Mutating a minibinder against cilia and flagella associated protein 20

The surface that this binder covered on cilia and flagella associated protein 20 centred on a loop carrying a valine, a lysine, a proline and a phenylalanine in a row. Nearby lay an arginine-rich strand and a helical stretch with aromatic residues and more arginines. The site therefore mixed greasy patches with plenty of positive charge.

Target sequence: MFKNTFQSGFLSILYSIGSKPLQIWDKKVRNGHIKRITDNDIQSLVLEIEGTNVSTTYITCPADPKKTLGIKLPFLVMIIKNLKKYFTFEVQVLDDKNVRRRFRASNYQSTTRVKPFICTMPMRLDDGWNQIQFNLSDFTRRAYGTNYIETLRVQIHANCRIRRVYFSDRLYSEDELPAEFKLYLPVQNKAKVVL

The binder was a helical miniprotein of 79 residues.

Starting sequence: GAEELYREFLRRFNEDPDLFEELLGEMLGSPEGRRLVQEHDRIFMELFRSGGRSPELLEQRKKILVDIYRYIKKHYPNR

Computed backbone of the complex, before any changes:
């Protein structure tokens, strides 16, 4: 989708206030919901993904399973509200050995497990809204000893509320973010994937 | 040789990593399979802790994957 486009700064793939926040995404729902709702903490629209089984309620990007994102920017940033329930997301990347590697993070995983094609890792979320930051180049190097080339797919499961999902060429401070990338209420906590 | 088996392993399971995970689970059913999976897990975790930059661990990773692939071909030839 983005492979042949110029990529620098920021590239947003989901914004909850947008006219079609899931335009490039597909949805799967079983015993749950995916809805745009008003979040009382920030007084603004967010996307809620909720389900009894995290594995069966999710959004995935690109919508077409035969397509890939082609995003070369190495930082994935997600603005996610902790619902105090199980939560998982997954990113599929291509490395410089032409191998597809999946990184899965969850708040119910206690230890990192590295397998040839998937790395699963714990993710700690603070109460409320979190800024989750992934250095995909660093994780690809640490897990597999290879260089990150691009992101192929992002998949976000129950249970969370989402404000924005974007890629960036570096980590930016709050002062450096364009207005459209800022949370209208303070982001009270930051979560990081264990490195 | 070992290099050819490594490339074959990657080609085969890059397209079907869920099959590889299933076979690793089945390997736990024998003492040899369990030993290989445990050594695999140890090497991968040590590489992760080292920051992915240890030439010795990268070589050990290749070797254990080749050993696992030989086991899979011998014990699961129709998979």
């Amino acid at each position: 989708m983005f492979k042949n486009t110029f990529q620098s700064g920021f590239l947003s793939i989901l914004y909850s206030i947008g006219s079609k926040p899931l335009q490039i995404w597909d949805k799967k729902v079983r015993n749950g919901h995916i809805k745009r709702i008003t979040d009382n903490d920030i007084q603004s629209l967010v996307l809620e993904i909720e389900g009894t089984n995290v594995s069966t309620t999710y959004i995935t990007c690109p919508a077409d399973p035969k397509k890939t994102l082609g995003i070369k920017l190495p930082f994935l940033v997600m603005i996610i509200k902790n619902l105090k329930k199980y939560f998982t997301f997954e990113v599929q990347v291509l490395d410089d050995k032409n191998v597809r590697r999946r990184f899965r993070a969850s708040n119910y995983q206690s230890t990192t497990r590295v397998k040839p094609f998937i790395c699963t890792m714990p993710m700690r979320l603070d109460d409320g809204w979190n800024q989750i930051q992934f250095n995909l180049s660093d994780f690809t190097r640490r897990a597999y000893g290879t260089n990150y080339i691009e992101t192929l797919r992002v998949q976000i499961h129950a249970n969370c509320r989402i404000r924005r999902v974007y890629f960036s060429d570096r980590l930016y401070s709050e002062d450096e973010l364009p207005a459209e990338f800022k949370l209208y209420l303070p982001v009270q906590n930051k979560a990081k994937v264990v490195l | 040789g070992a290099e050819e088996l490594y490339r074959e392993f990657l080609r085969r399971f890059n397209e079907d990593p869920d099959l590889f995970e299933e076979l690793l689970g089945e390997m736990l059913g024998s003492p040899e399979g369990r030993r290989l999976v445990q050594e695999h897990d140890r090497i991968f975790m040590e590489l992760f802790r080292s920051g992915g930059r240890s030439p010795e661990l990268l070589e050990q990773r290749k070797k254990i994957l080749v050993d696992i692939y030989r086991y899979i071909k011998k014990h699961y030839p129709n998979r």

A script chose the mutations, and each design was compared with the parent sequence, meaning the best design up to that point. Every structure and outcome described here reflects how a prediction model saw the interface, and none was measured in a lab. All mutations were in the binder.

1. G52L put a leucine in place of a binder loop glycine that had only grazed the target's R141, R142 and G145. Predicted binding was greatly reduced, and the model could not place the binder with confidence. Glycine takes little room and allows backbone angles that other residues resist, so leucine may have crowded the target or strained the loop.

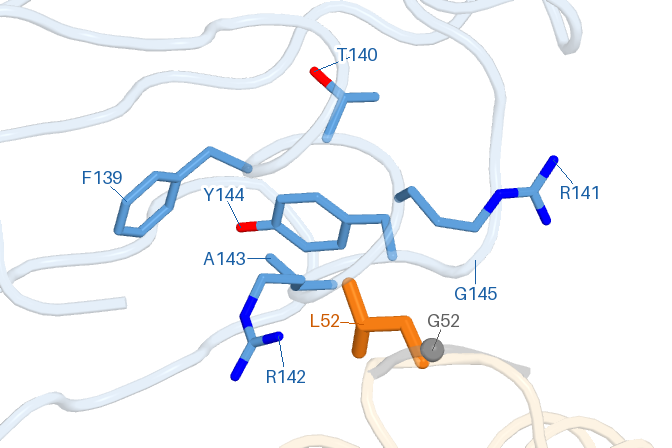
G52L overlaid on the parent's pose near target R141, R142 and G145, with the old residue in gray, the new one in orange and the target's residues in blue. Each close-up shows one of several predicted models, with close polar atoms joined by dashes; some don't hold up in repeat predictions, and the text doesn't count them.

2. R61F changed an arginine in the binder's fourth helix that had rested against target Y144 and hydrogen-bonded to its backbone. By the model, this design was much less likely to bind. No reliable bound arrangement emerged. Phenylalanine could not donate that hydrogen bond, and its rigid ring may have fitted poorly where a flexible chain had been.

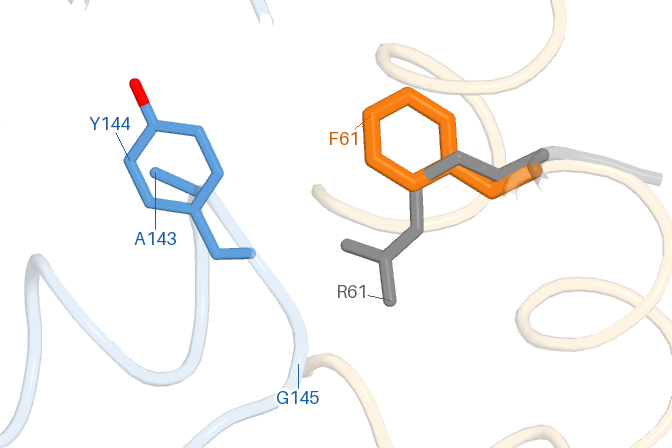
R61F beside target A143, Y144 and G145.

3. One turn along the same helix, L65Y replaced a leucine that had touched the target's P116. The mutation was predicted to weaken binding, and it left the binder's placement uncertain. A plausible reading is that the broad tyrosine ring did not suit the space beside the proline.

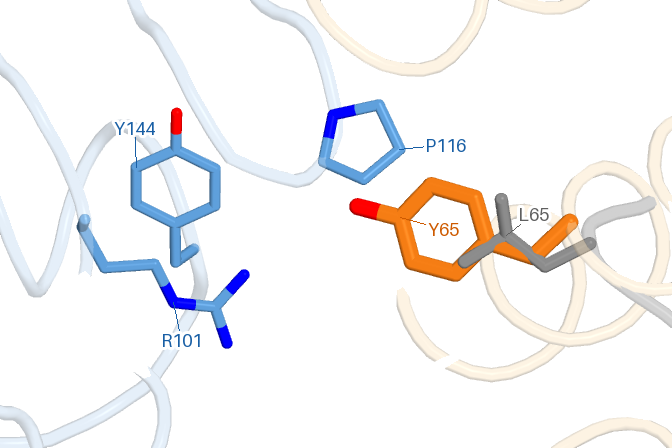
L65Y with target R101, P116 and Y144.

4. F20I and G52E came together. F20, in the binder's second helix, had leaned on target P116 and F117, while G52 had skimmed R141, R142 and G145. Predicted binding fell sharply, with no trustworthy complex to inspect. A glutamate might have seemed a good match for the nearby target arginines, but the result echoed design 1, which also removed the glycine. The isoleucine's share of the loss could not be separated out.

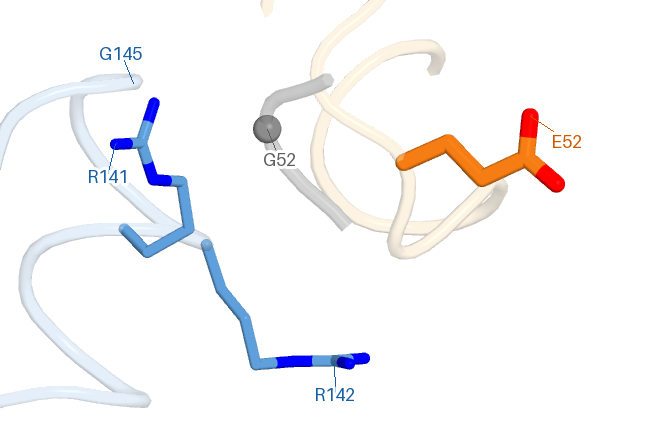
G52E superimposed on the parent's pose, next to target R141, R142 and G145.

5. E21K reversed the charge of a second-helix glutamate that had lain against target K115 and formed a salt bridge with it. The model judged the design far less likely to bind and did not settle on a dependable complex. The mutation probably turned an attraction into a repulsion, on a surface already rich in positive charge.

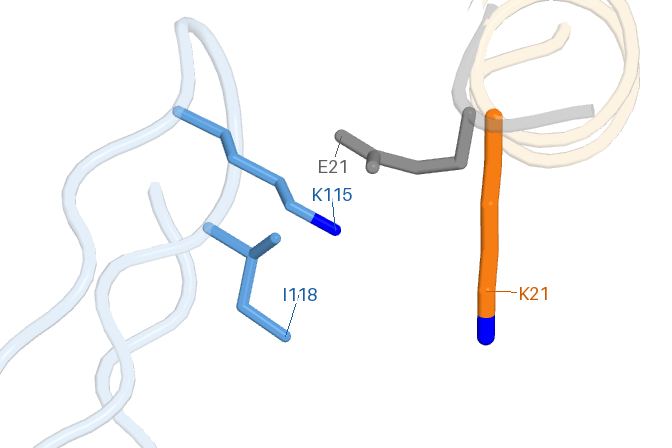
E21K laid onto the parent's pose, with target K115 and I118.

6. E21M gave the same partner of target K115 an uncharged, greasy side chain. This was predicted to weaken binding severely, and the docking was again unreliable. Since methionine brought no positive charge, repulsion alone could not account for both results at this position. The starting design seemed to depend on having an acidic partner for K115.

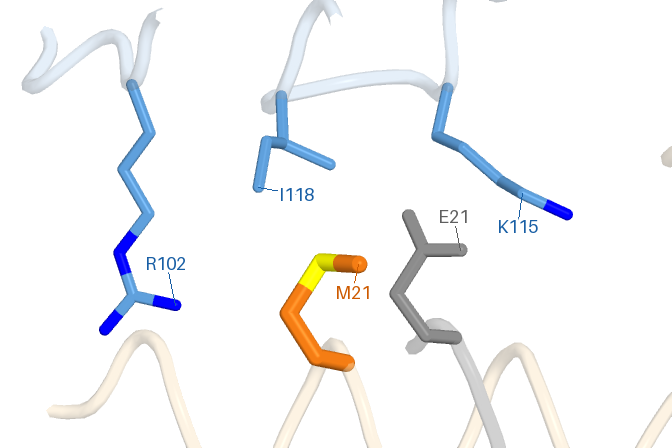
E21M among target R102, K115 and I118.

7. F44W was paired with R53S. F44, in the binder's third helix, had covered target V114, K115 and P116, and the loop residue R53 had sat near the similarly charged target R141. Predicted binding dropped steeply, leaving no credible pose. Any relief from removing the repulsion was evidently not enough. Tryptophan may have been too large for the space against the target loop, although neither mutation was tested alone.

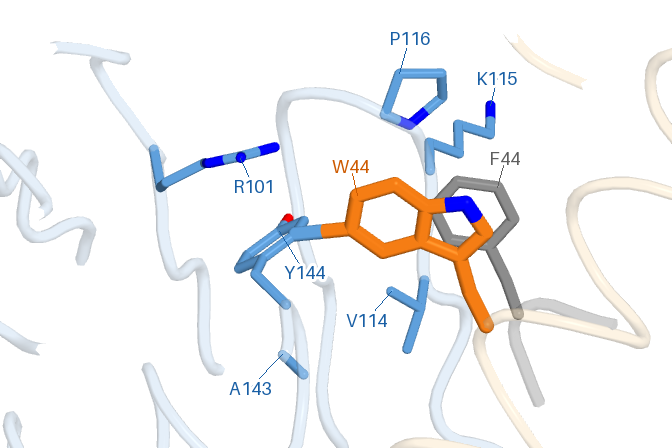
F44W facing target V114, K115, P116 and Y144.

8. R61W returned to the binder arginine that had contacted target Y144 and bonded to its backbone. The design was much less likely to bind, in the model's view, and its position on the target was unresolved. As with phenylalanine, a bulky ring appeared to be a poor substitute here. The starting design remained the parent sequence.

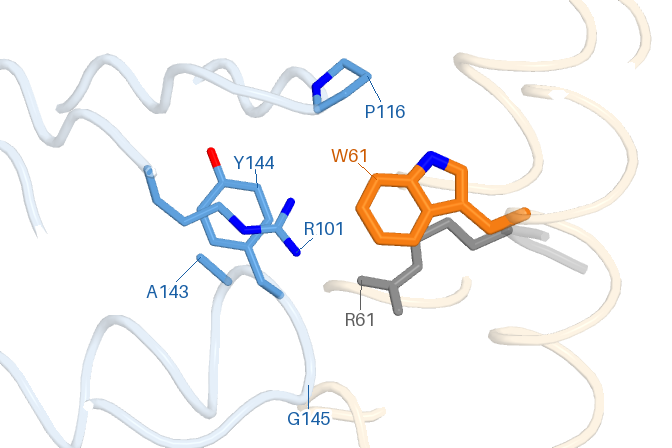
R61W near target R101, P116 and Y144.

9. F20A cut the binder phenylalanine that had pressed on target P116 and F117 down to a methyl group. Predicted binding was greatly improved, and this design became the parent sequence. A20 still touched F117, while the binder's L24 now reached P116 and its D41 formed a salt bridge with target K115. The binder's E21 and F44 both lost contact with that lysine. The large ring had probably obstructed a better seating of the target loop, one in which K115 still had an acidic partner, but a different one.

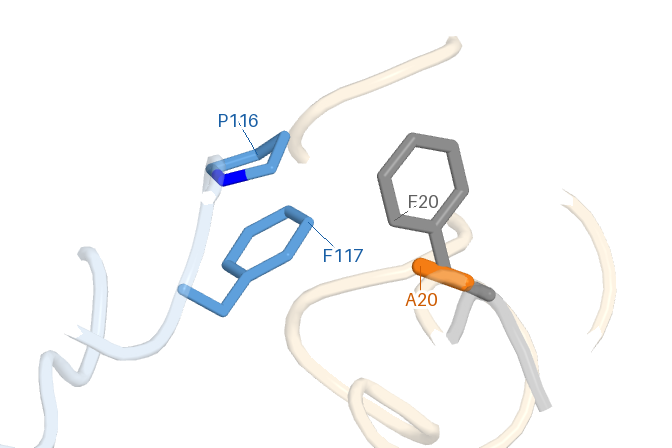
F20A beside target P116 and F117.

10. F44Y added a hydroxyl to a binder ring that now lay against target V114, P116 and Y144. Predicted binding was essentially unchanged, so the mutation was not kept. Tyrosine touched the same residues, and the binder's E21 regained some contact with target K115. The hydroxyl apparently found nothing useful to do.

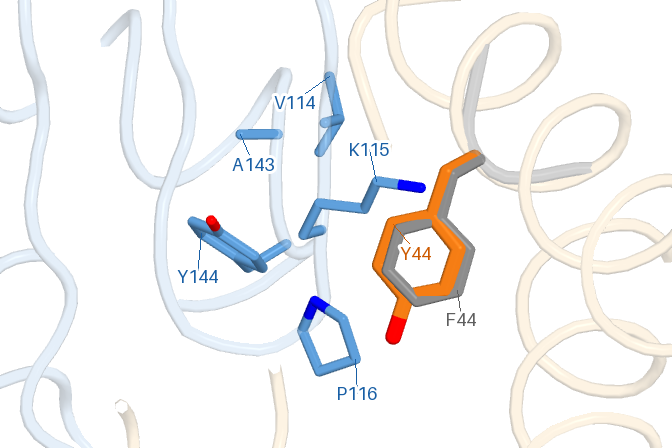
F44Y against target V114, P116 and Y144.

11. In the binder's first helix, F13H exchanged a phenylalanine that had rested on target F117 for a smaller, more polar ring. The swap was predicted to weaken binding greatly. Histidine still touched F117 and even hydrogen-bonded to the backbone of target R100, but the binder's F9, N14 and P17 lost their contacts with P116, V99 and F117, respectively. Binder R61 also came close to the positive target R101. A new hydrogen bond seemed poor compensation for loosening the hydrophobic cluster around F117.

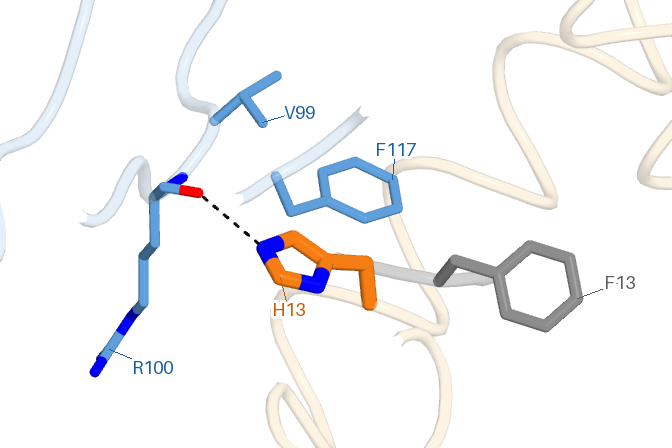
F13H with target V99, R100 and F117.

12. L10V shortened a first-helix leucine that had been in contact with target F117. By the model, the design was about as likely to bind as the parent sequence, which stayed in place. Valine only brushed target V99 and F117, suggesting that close packing from this position mattered little.

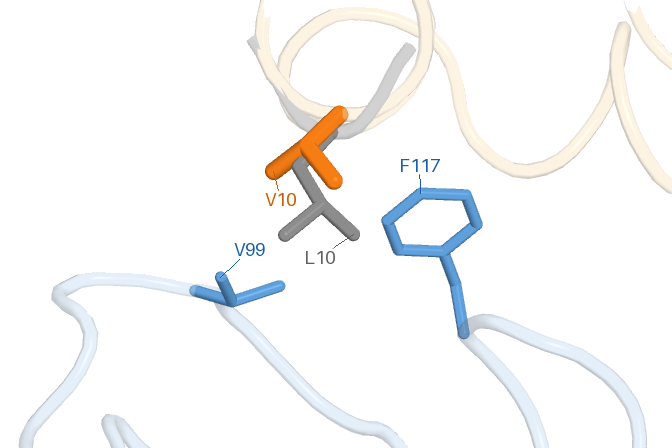
L10V next to target V99 and F117.

13. A20Q and L58A were made together. The binder's A20 had touched target F117, and L58, in the fourth helix, had made only glancing contact with Y144 and G145. Predicted binding was reduced. Glutamine reached both P116 and F117, much as the original phenylalanine had, and binder F44 again touched K115, while A58 had no consistent partner. This partial return to the earlier contacts suggested that bulk at position 20 was unwelcome, though losing the leucine may also have contributed.

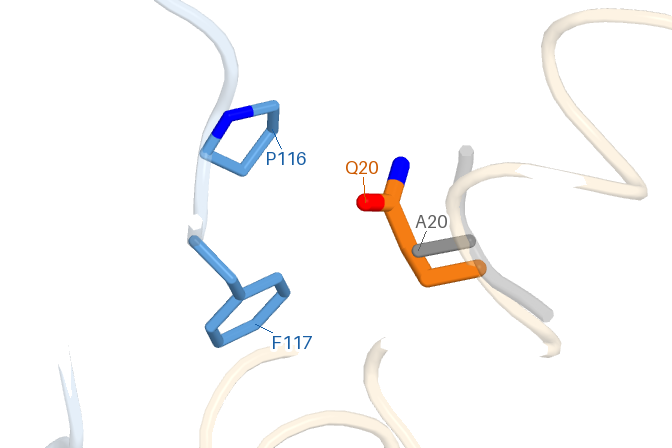
A20Q alongside target P116 and F117.

14. P17S came with S50A. P17, near the start of the binder's second helix, had sat against target F117, whereas S50, in the third, had made no lasting contact with the target. The pair was predicted to strengthen binding, and both mutations passed into the parent sequence. Serine kept the F117 contact and added a hydrogen bond to target R102, and the binder's E15 now lay against R100. The new bond was a plausible source of the gain. However, alanine favors helices, so A50 could have helped the fold even though it did not engage the target.

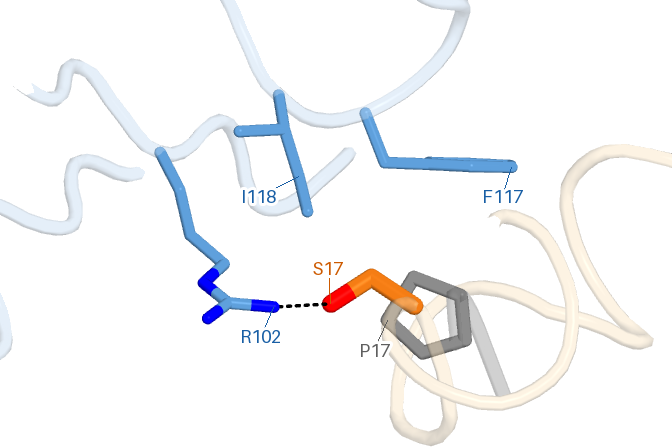
P17S with target R102, F117 and I118.

15. E15Q removed the charge from the binder loop glutamate that lay against target R100. Predicted binding stayed about level, and the parent sequence kept its glutamate. Glutamine made the same contact, which implied that the shape of this side chain counted for more than its charge.

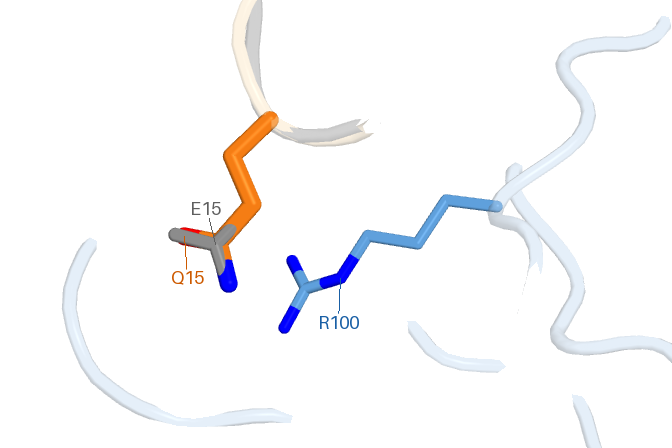
E15Q beside target R100.

16. F44A removed the binder ring that had contacted target V114, P116 and Y144. The model rated this design more likely to bind, and it became the parent sequence. Alanine touched only V114, and no contacts appeared elsewhere, so the contacts alone did not explain the gain. Relief of crowding was one possibility, consistent with tyrosine bringing no benefit and with the poor showing of the design containing tryptophan.

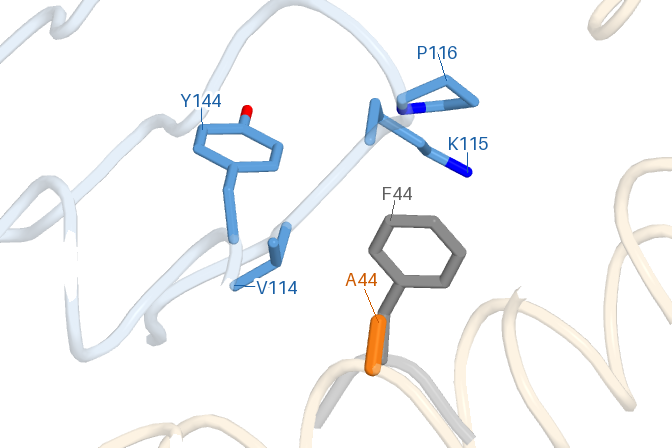
F44A opposite target V114, K115, P116 and Y144.

17. N14S shortened a first-helix asparagine that had hydrogen-bonded to the backbone of target N98 and R100 and touched V99 and R100. The mutation made no clear difference to predicted binding and was not carried forward. Serine retained the V99 contact and the bond to the R100 backbone, so the bond to N98 appeared dispensable.

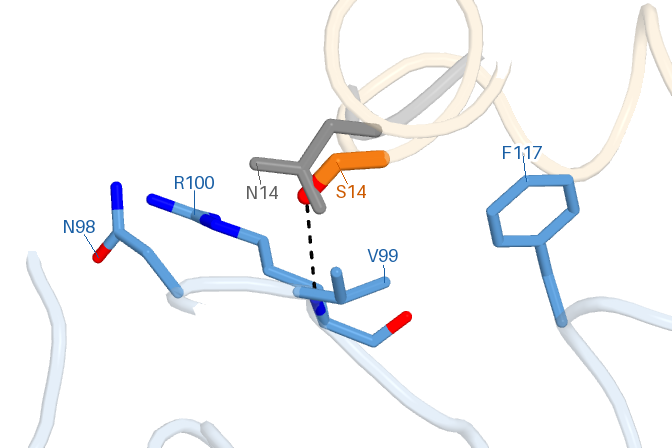
N14S along target N98, V99 and R100.

18. R61V and L65K both altered the binder's fourth helix. In this parent sequence, R61 no longer held target Y144 and instead sat near the positive R101, while L65 touched P116. Predicted binding was roughly unchanged, and neither mutation was kept. V61 had no regular contact with the target, and K65 preserved the P116 contact while bringing its own positive charge near R101. One repulsion may simply have replaced another. Arginine 61 was evidently not essential in this setting, so the earlier losses there may have reflected aromatic bulk, the starting design's reliance on Y144, or both.

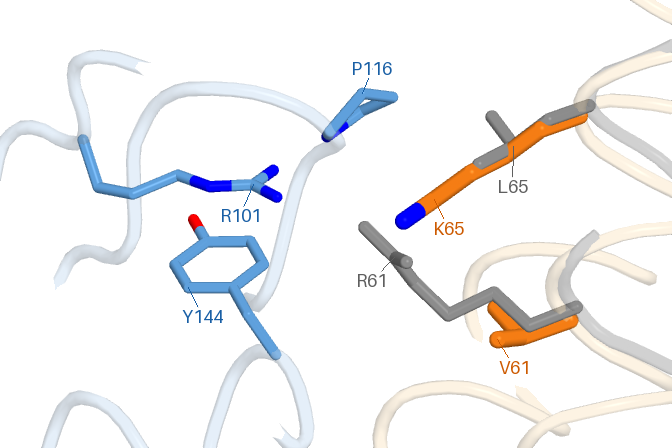
R61V and L65K near target R101, P116 and Y144.

The best design overall was design 16, which carried P17S, F20A, F44A and S50A. The model placed it on the target with confidence and found it far more likely to bind than the starting design.

Final sequence: GAEELYREFLRRFNEDSDLAEELLGEMLGSPEGRRLVQEHDRIAMELFRAGGRSPELLEQRKKILVDIYRYIKKHYPNR

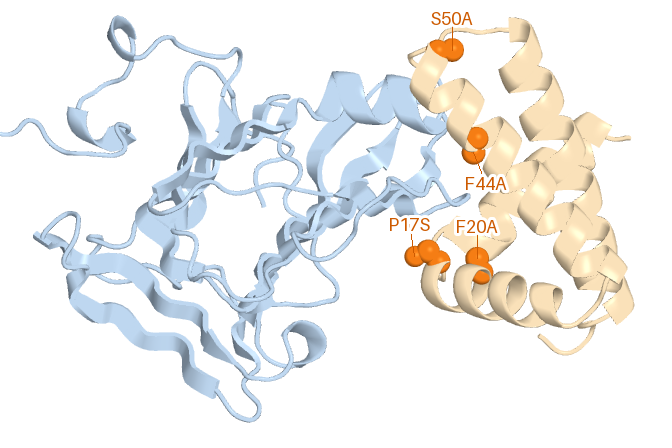
The whole final complex, with the target in pale blue, the binder in pale orange and the side chains that differ from the start as orange spheres.

Taken together, the predictions favored a hydrophobic cradle with enough room for the target's P116 and F117. The binder's F9, L10, F13 and A20 gathered around F117, while F9, L24, H40 and L65 met P116. Binder F48, which was never varied, spanned the target's loop and helix, from T112 and V114 to F139, R142 and A143. Position 13 did much better with phenylalanine than with histidine, but positions 20 and 44 did best with alanine. A larger side chain that touched more of the target was not necessarily an advantage.

Around that core, the predictions favored acidic or hydrogen-bonding partners for the target's basic residues and exposed backbone. Target K115 paired with a binder carboxylate, first E21 and later D41. Target R102 was met by the binder's D18 and S17, and the backbone of R100 accepted either asparagine or serine at binder position 14. The changes to avoid, by the model, were leaving K115 without an acidic partner, putting bulk at position 20, and placing aromatic rings at 61 or 65. Position 52 was best left as glycine, since both designs that replaced it were predicted to bind far more weakly.